# Nanobody design against a halobacterial ester cyclase

Target, an ester cyclase from Halobacteria (possibly one domain of it): MAQATPSKHKQVIERYLEAFNEQDVDALPELVTEDVLVQGLIGADGDVNGIEEYGEWWTETLSGIPDAHIELEDYFESGEKVAARWTFTGTQENDLFDIPATNRSFEITGLAIFRMEDEKIAEKRYQQDDLGMLQQLGIVEEH

Starting nanobody, numbered sequentially along the chain: DVQLQASGGGSVQAGGSLRLSCVASQNIYSLYTVGWYRQVPGSQRERVALIISGILIYAGSVEGRFTISRDNAKNSIYLQMNNLKPEDSAVYYCRAYGPEDYWGQGTQVTVSS

In silico complex, binder last:
């Protein structure tokens, strides 16, 4: 039975997902670069630039969805690039992005390309089923 | 500190059109959800239109007649109002909600029979 130590990139990605799942916004400086670039976030109309803006997004999202959880489904890396696929679950228990609390749960999938720099996340570009999330929360009609 | 300046209101006959504009005094952070609300005296302010992650959400009473849009290069959001009805008469407010909650001062829309 082989027991493999995850690569350094994978260790950072796993710590990053764990920090999100534990609502540990204060872990971000250890996990992402100061000038981190994030594209594709629900609740953002464009790029999120820098650790301060990204931390604010974490805070807003985790406040609205206190049980937010990301489960890593697939992982691939090549050089400084990482590709990951995940399942994102949660219950909107509080107001989120000008949407009153629905108390409904969701389960959606997503994937991202990360660029790693000095064993930190420097860039995350992702696609996630945000419309499906809003439909499951009852904000947007299905069909 | 962001200030939102709403404009474009006025008086129009039923069936007419108006376009509302809302200009932010500085860059609206990418973390802001933007929308339009309206209020008739004596009633609660109601959501008319919202943009979240590029998904457009409308109140049922305006769907198909109103269009919200956003131009980040101009720090602006818009509400195109077509086929206006007397019940659309209200003060219209723009809003940017995110790390802070900013409201415009409102612009009056009056639709005559």
């Amino acid at each position: 039975m082989a027991q493999a130590t995850p690569s350094k990139h994978k260790q950072v990605i796993e710590r990053y997902l764990e920090a999100f799942n534990e609502q540990d916004v204060d872990a971000l400086p250890e996990l992402v670069t100061e000038d981190v670039l994030v594209q594709g976030l629900i609740g953002a109309d464009g790029d999120v630039n820098g650790i301060e803006e990204y931390g604010e997004w974490w805070t807003e999202t985790l406040s609205g969805i206190p049980d937010a959880h990301i489960e890593l489904e697939d992982y691939f890396e090549s050089g400084e690039k990482v590709a990951a696929r995940w399942t994102f679950t949660g219950t909107q228990e509080n107001d989120l992005f000008d949407i009153p609390a629905t108390n409904r749960s969701f389960e959606i999938t997503g994937l991202a390309i990360f660029r790693m720099e000095d064993e930190k996340i420097a860039e995350k570009r992702y696609q996630q089923d945000d419309l499906g999330m809003l439909q499951q929360l009852g904000i947007v009609e299905e069909h | 500190d962001v200030q939102l300046q709403a404009s474009g209101g006025g008086s129009v006959q039923a069936g007419g059109s108006l376009r509302l504009s809302c200009v932010a005094s500085q860059n609206i952070y990418s973390l802001y959800t933007v929308g339009w609300y309206r209020q008739v005296p004596g009633s609660q302010r109601e959501r008319v239109a919202l943009i979240i992650s590029g998904i457009l959400i409308y109140a049922g009473s305006v769907e198909g007649r109103f269009t919200i849009s956003r131009d980040n290069a101009k720090n602006s959001i818009y509400l195109q109002m077509n086929n206006l009805k007397p019940e659309d008469s209200a003060v219209y407010y723009c809003r940017a909600y995110g790390p802070e909650d900013y409201w415009g001062q409102g612009t009056q829309v009056t639709v005559s029979s």

All structures and changes in binding described here were computed, and none was confirmed by measurement.

## 1. Positions 29, 30, 32 and 33

Changing the binder's CDR1 by Tyr29 to Phe, Ser30 to Gly, Tyr32 to Ile and Thr33 to Ser was predicted to destabilize the complex. Neither this variant nor the starting design had a reliable pose, so contacts could not explain the result. The starting design remained the current lead.

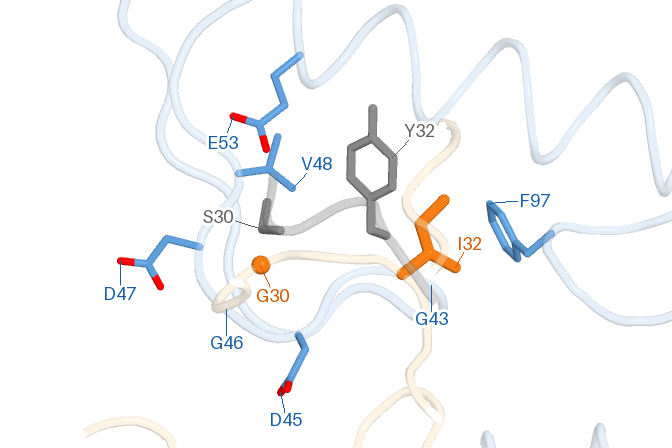
Ser30 to Gly and Tyr32 to Ile near target Gly43, Asp45 and Phe97, with old side chains gray, new ones orange and target residues blue. The close-ups each come from a single predicted structure, whose polar contacts are dashed; the description keeps to bonds found in a majority of the models.

## 2. Position 99

With binder Pro99 to Gly in CDR3, the modelled interaction got weaker. Glycine frees a backbone that proline restrains, but the binder's placement stayed too uncertain to suggest a cause. Pro99 was retained.

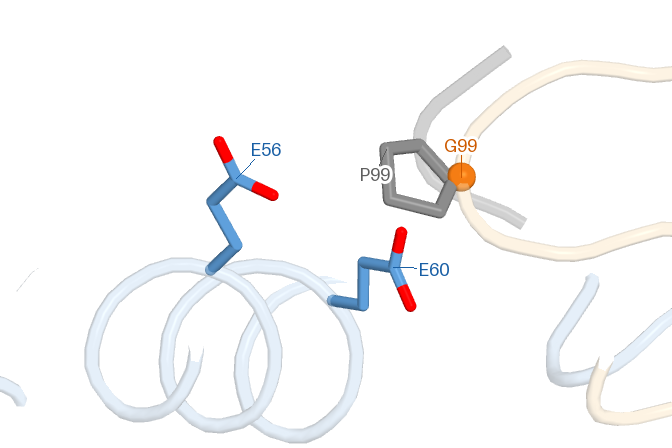
Pro99 to Gly with target Glu56 and Glu60.

## 3. Positions 30, 53, 55 and 99

Binder replacements Ser30 to Asn, Ser53 to Val, Ile55 to Arg and Pro99 to Arg together weakened the modelled interaction. Adding positive charge across CDR2 and CDR3 produced no credible pose, and the variant was dropped.

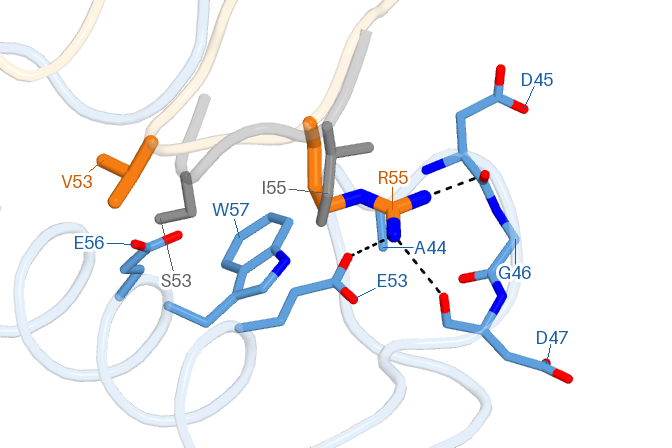
Ile55 to Arg and Ser53 to Val near target Asp45, Glu53 and Trp57, with the old binder laid onto the new pose.

## 4. Position 30

Binder Ser30 to Tyr was predicted to destabilize the complex. The larger, aromatic CDR1 side chain had no contacts that could be trusted, and Ser30 stayed.

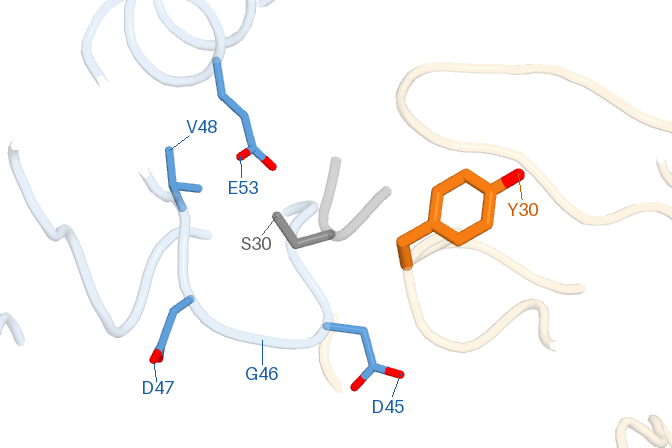
Ser30 to Tyr with target Asp45, Asp47 and Glu53.

## 5. Positions 31, 57, 97 and 98

Combining binder Leu31 to Trp, Ile57 to Pro, Tyr97 to Phe and Gly98 to Glu gave a weaker modelled interaction. These changes spanned all three CDRs and left the docking unresolved. None was kept.

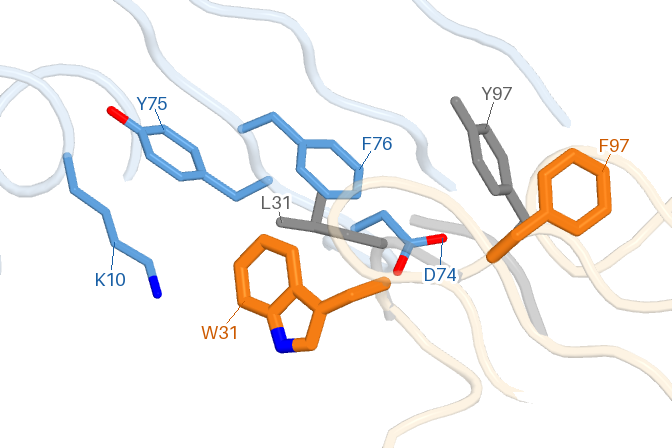
Leu31 to Trp and Tyr97 to Phe near target Lys10, Asp74, Tyr75 and Phe76, with the old binder laid onto the new pose.

## 6. Positions 29, 34, 57 and 98

Binder Tyr29 to Arg, Val34 to Ile, Ile57 to Val and Gly98 to Arg were together predicted to stabilize the complex. A credible pose emerged. Arg29 in CDR1 formed a backbone-to-backbone hydrogen bond with target Gly46, Val57 in CDR2 rested against target Ile139, and Arg98 in CDR3 made a salt bridge with Glu53 on a target helix. Ile34 had no consistent contact.

Pairing positive with negative charge, and one nonpolar side chain with another, plausibly helped, though no replacement could be credited alone. This variant became the current lead.

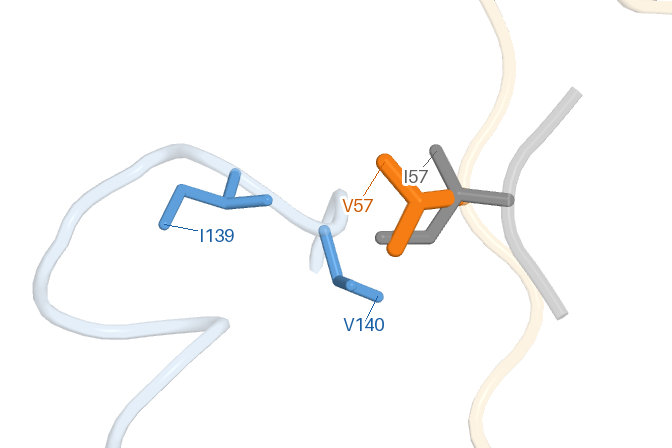
Ile57 to Val with target Ile139 and Val140.

## 7. Position 31

The modelled interaction got stronger with binder Leu31 to Phe in CDR1. Leucine's backbone had hydrogen-bonded to that of target Asp45, whereas phenylalanine only grazed target Gly43. Elsewhere, binder Arg29 gained a hydrogen bond to the Asp45 backbone, and binder Ile52 settled against Gly43. The ring may therefore have helped indirectly, by adjusting how its neighbours met this target loop. Phe31 was carried forward.

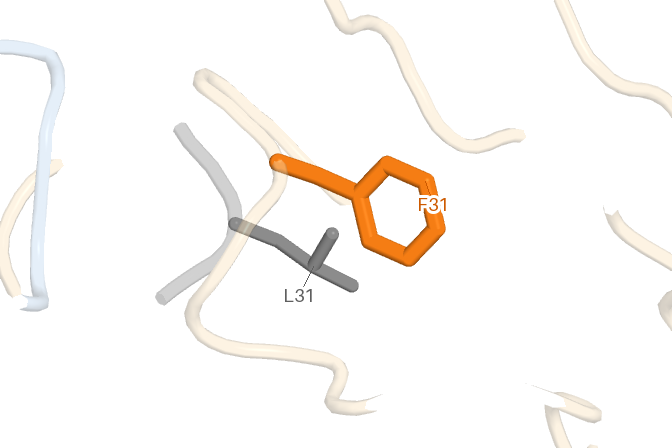
Leu31 to Phe, with no target residue close enough to be drawn.

## 8. Position 32

Binder Tyr32 to Leu was predicted to destabilize the complex greatly. The CDR1 tyrosine had lain against target Gly43, Trp57, Glu60 and Phe97, bridging loops and a helix. With leucine, no reliable pose remained. A shorter, branched side chain probably could not replace the broad ring among these aromatic neighbours. The current lead kept Tyr32.

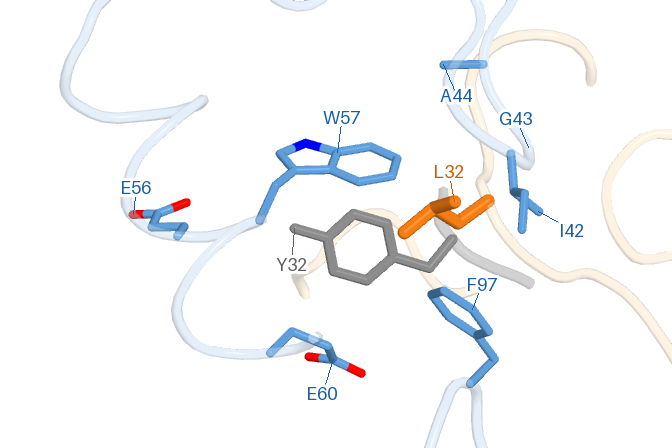
Tyr32 to Leu with target Gly43, Trp57, Glu60 and Phe97.

## 9. Positions 29, 53, 55 and 97

Binder Arg29 to Ile, Ser53 to Thr, Ile55 to Arg and Tyr97 to His made the modelled interaction much weaker. The pose became uncertain, and each replaced residue had held a role. Arg29 had formed a salt bridge with target Asp45 and hydrogen bonds to the Asp45 and Gly46 backbone. Ser53 had hydrogen-bonded to the target's Gly43 backbone. Ile55 had covered target Asp130, Leu131 and Leu134, while Tyr97 had hydrogen-bonded to target Glu60 and pressed against Phe97 and Asp98.

Losing the salt bridge or placing a charge beside the leucines could each have been costly, but the effects were inseparable. The variant was discarded.

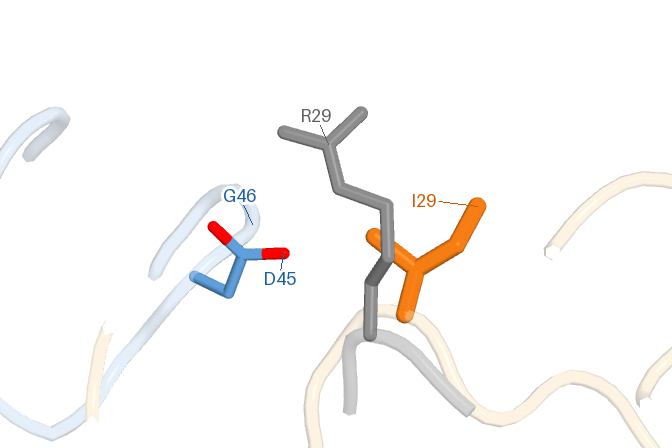
Arg29 to Ile near target Asp45 and Gly46, with the variant laid onto the earlier design's pose.

## 10. Positions 31 and 95

A large destabilization was predicted for binder Phe31 to Asn with Arg95 to Ser. Phe31 had only brushed the target, but Arg95 in CDR3 had leaned on target Asp98 and formed a salt bridge that short, neutral serine could not supply. Either replacement might have accounted for the loss of a dependable pose, and neither was kept.

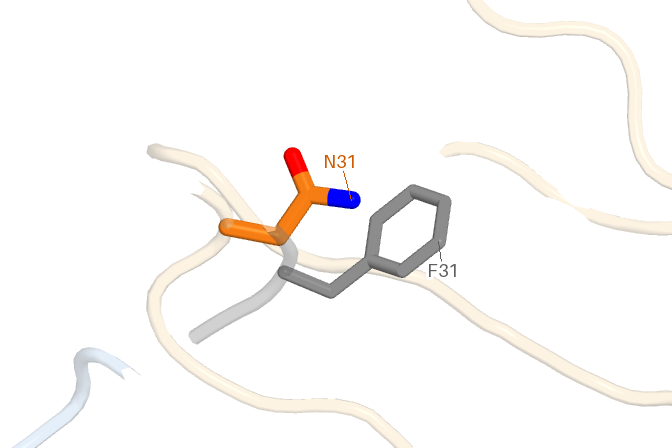
Phe31 to Asn, with no target residue near enough to be shown.

## 11. Position 31

With binder Phe31 to Ile, the modelled interaction got far weaker. Isoleucine restored the backbone hydrogen bond to target Asp45 seen with leucine, and binder Arg98 gained packing on target Glu53. However, the Arg29 and Ile52 contacts that had arrived with phenylalanine disappeared, as did binder Tyr97's packing on target Asp98. This supported the inference that Phe31 mattered through its neighbours, and it stayed.

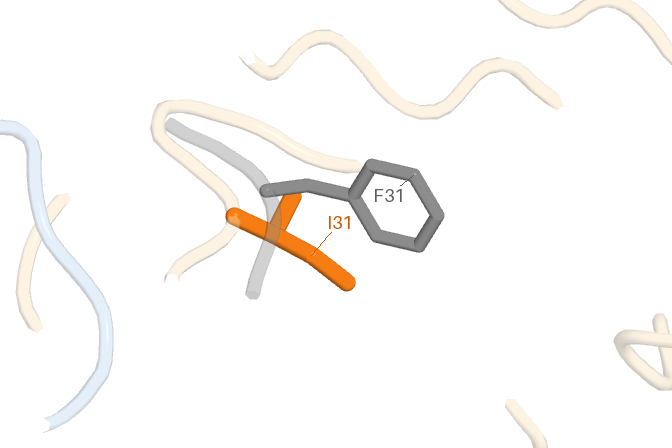
Phe31 to Ile, with no target residue within drawing range.

## 12. Position 99

Binder Pro99 to Gly was predicted to stabilize the complex. Proline had made no consistent contact, and glycine just reached target Glu60, which explained little. Added flexibility may have let CDR3 settle once the rest of the binder had a defined pose, since the same replacement had been unfavorable in the starting design. Gly99 joined the current lead.

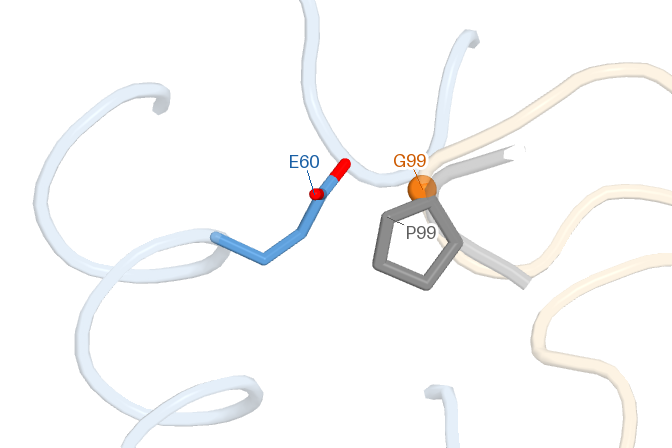
Pro99 to Gly with target Glu60.

## 13. Positions 32 and 54

Pairing binder Tyr32 to Leu with Gly54 to Ser sharply weakened the modelled interaction. Gly54 in CDR2 had lightly touched target Asp45, and Tyr32 had still spanned target Gly43, Trp57, Glu60 and Phe97. No trustworthy pose survived. Because Leu32 alone had done similar damage, little could be learned about Ser54. Both were dropped.

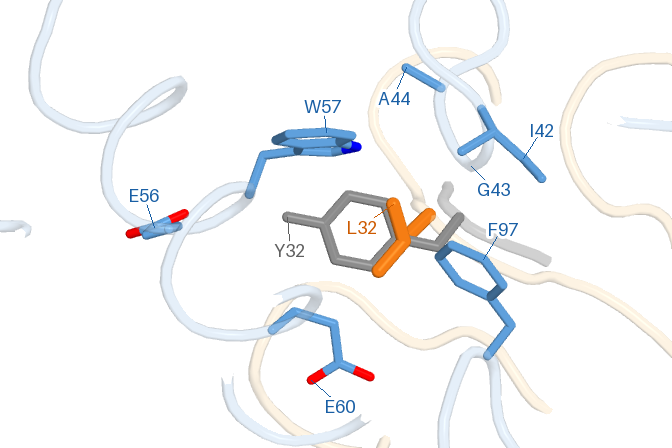
Tyr32 to Leu among target Gly43, Trp57, Glu60 and Phe97.

## 14. Positions 29 and 101

The modelled interaction strengthened with binder Arg29 to Ser and Asp101 to Gly. Serine still lay against target Asp45, but position 29 lost its salt bridge and hydrogen bonds. In CDR3, Asp101 had sat near the like-charged target Asp98, whereas glycine had no lasting contact.

Binder Thr33 gained packing and a hydrogen bond to the backbone at target Phe97, and binder Leu50 met target Ile99. Binder Arg95 stopped packing on Asp98 but kept its salt bridge, while Arg98 lost its bridge to target Glu53. Relief of repulsion may have let the binder sit closer to the target's Phe97 loop, although neither replacement was tested alone. Both were carried forward.

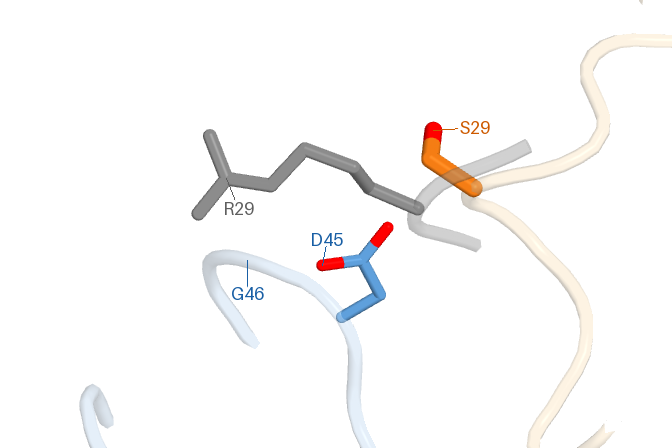
Arg29 to Ser with target Asp45 and Gly46.

## 15. Positions 29, 33, 95 and 97

Binder Ser29 to Gly, Thr33 to Val, Arg95 to Lys and Tyr97 to Leu were predicted to destabilize the complex severely. Val33 still touched target Phe97 but lacked the hydroxyl to bond with its backbone. Leu97 lost tyrosine's hydrogen bond to target Glu60 and most of its packing, and binder Ile52 left target Gly43. Lys95 preserved the salt bridge with target Asp98.

New hydrogen bonds linked binder Gly29 to the target's Asp45 and Gly46 backbone, Tyr32 to Gly43, and Tyr37 to Asp98, while Tyr32 also reached target Glu56. These gains apparently did not offset the losses, though no single replacement could be blamed. The current lead stood.

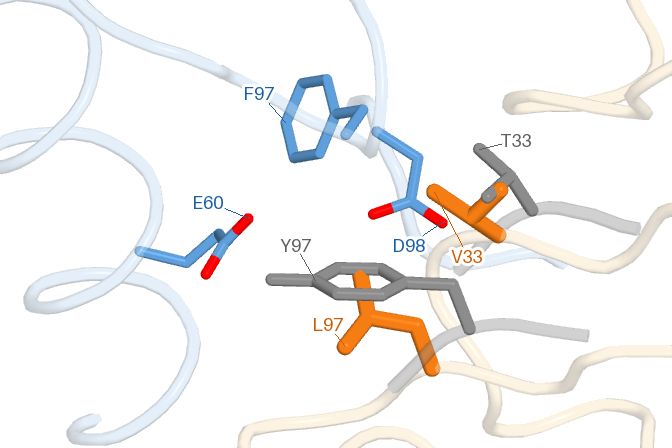
Tyr97 to Leu and Thr33 to Val with target Glu60, Phe97 and Asp98.

## The resulting design

Variant 14 was the best overall, with a confidently modelled interface and a far stronger predicted interaction than the start. It carried Tyr29 to Ser, Leu31 to Phe, Val34 to Ile, Ile57 to Val, Gly98 to Arg, Pro99 to Gly and Asp101 to Gly.

Final sequence: DVQLQASGGGSVQAGGSLRLSCVASQNISSFYTIGWYRQVPGSQRERVALIISGILVYAGSVEGRFTISRDNAKNSIYLQMNNLKPEDSAVYYCRAYRGEGYWGQGTQVTVSS

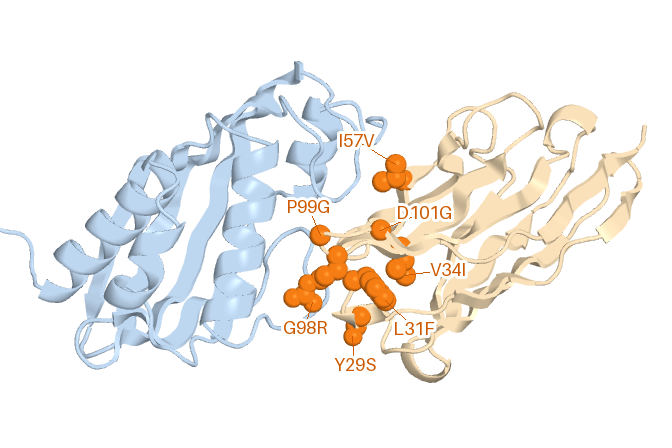
The final complex, with the target pale blue, the binder pale orange and side chains that differ from the start as orange spheres.

## What the predictions favor

The predictions favored aromatic side chains in the binder: Tyr32 against target Gly43, Trp57, Glu60 and Phe97, and Phe31 as an apparent indirect support. Single replacements backed both. Binder Tyr97, with its hydrogen bond to target Glu60, also looked valuable, though it was only changed in combination.

In the final model, small hydroxyl side chains at binder positions 33 and 53 bonded to the target backbone at Phe97 and Gly43. Binder Leu50, Ile52, Ile55 and Val57 supplied nonpolar packing on target Ile99, Phe97, Leu131 and Leu134, and Ile139, respectively. Binder Arg70, Arg95 and Arg98 paired with target Asp45, Asp98 and Glu56, so positive charge suited those positions, while position 29 managed without it.

The predictions argued against leucine at binder position 32, isoleucine at 31 and, less certainly, an acidic side chain near target Asp98. Glycine at binder position 99 was favored only once a pose was established. The binder's framework Glu63 remained near target Glu141, a possible repulsion that was never tested.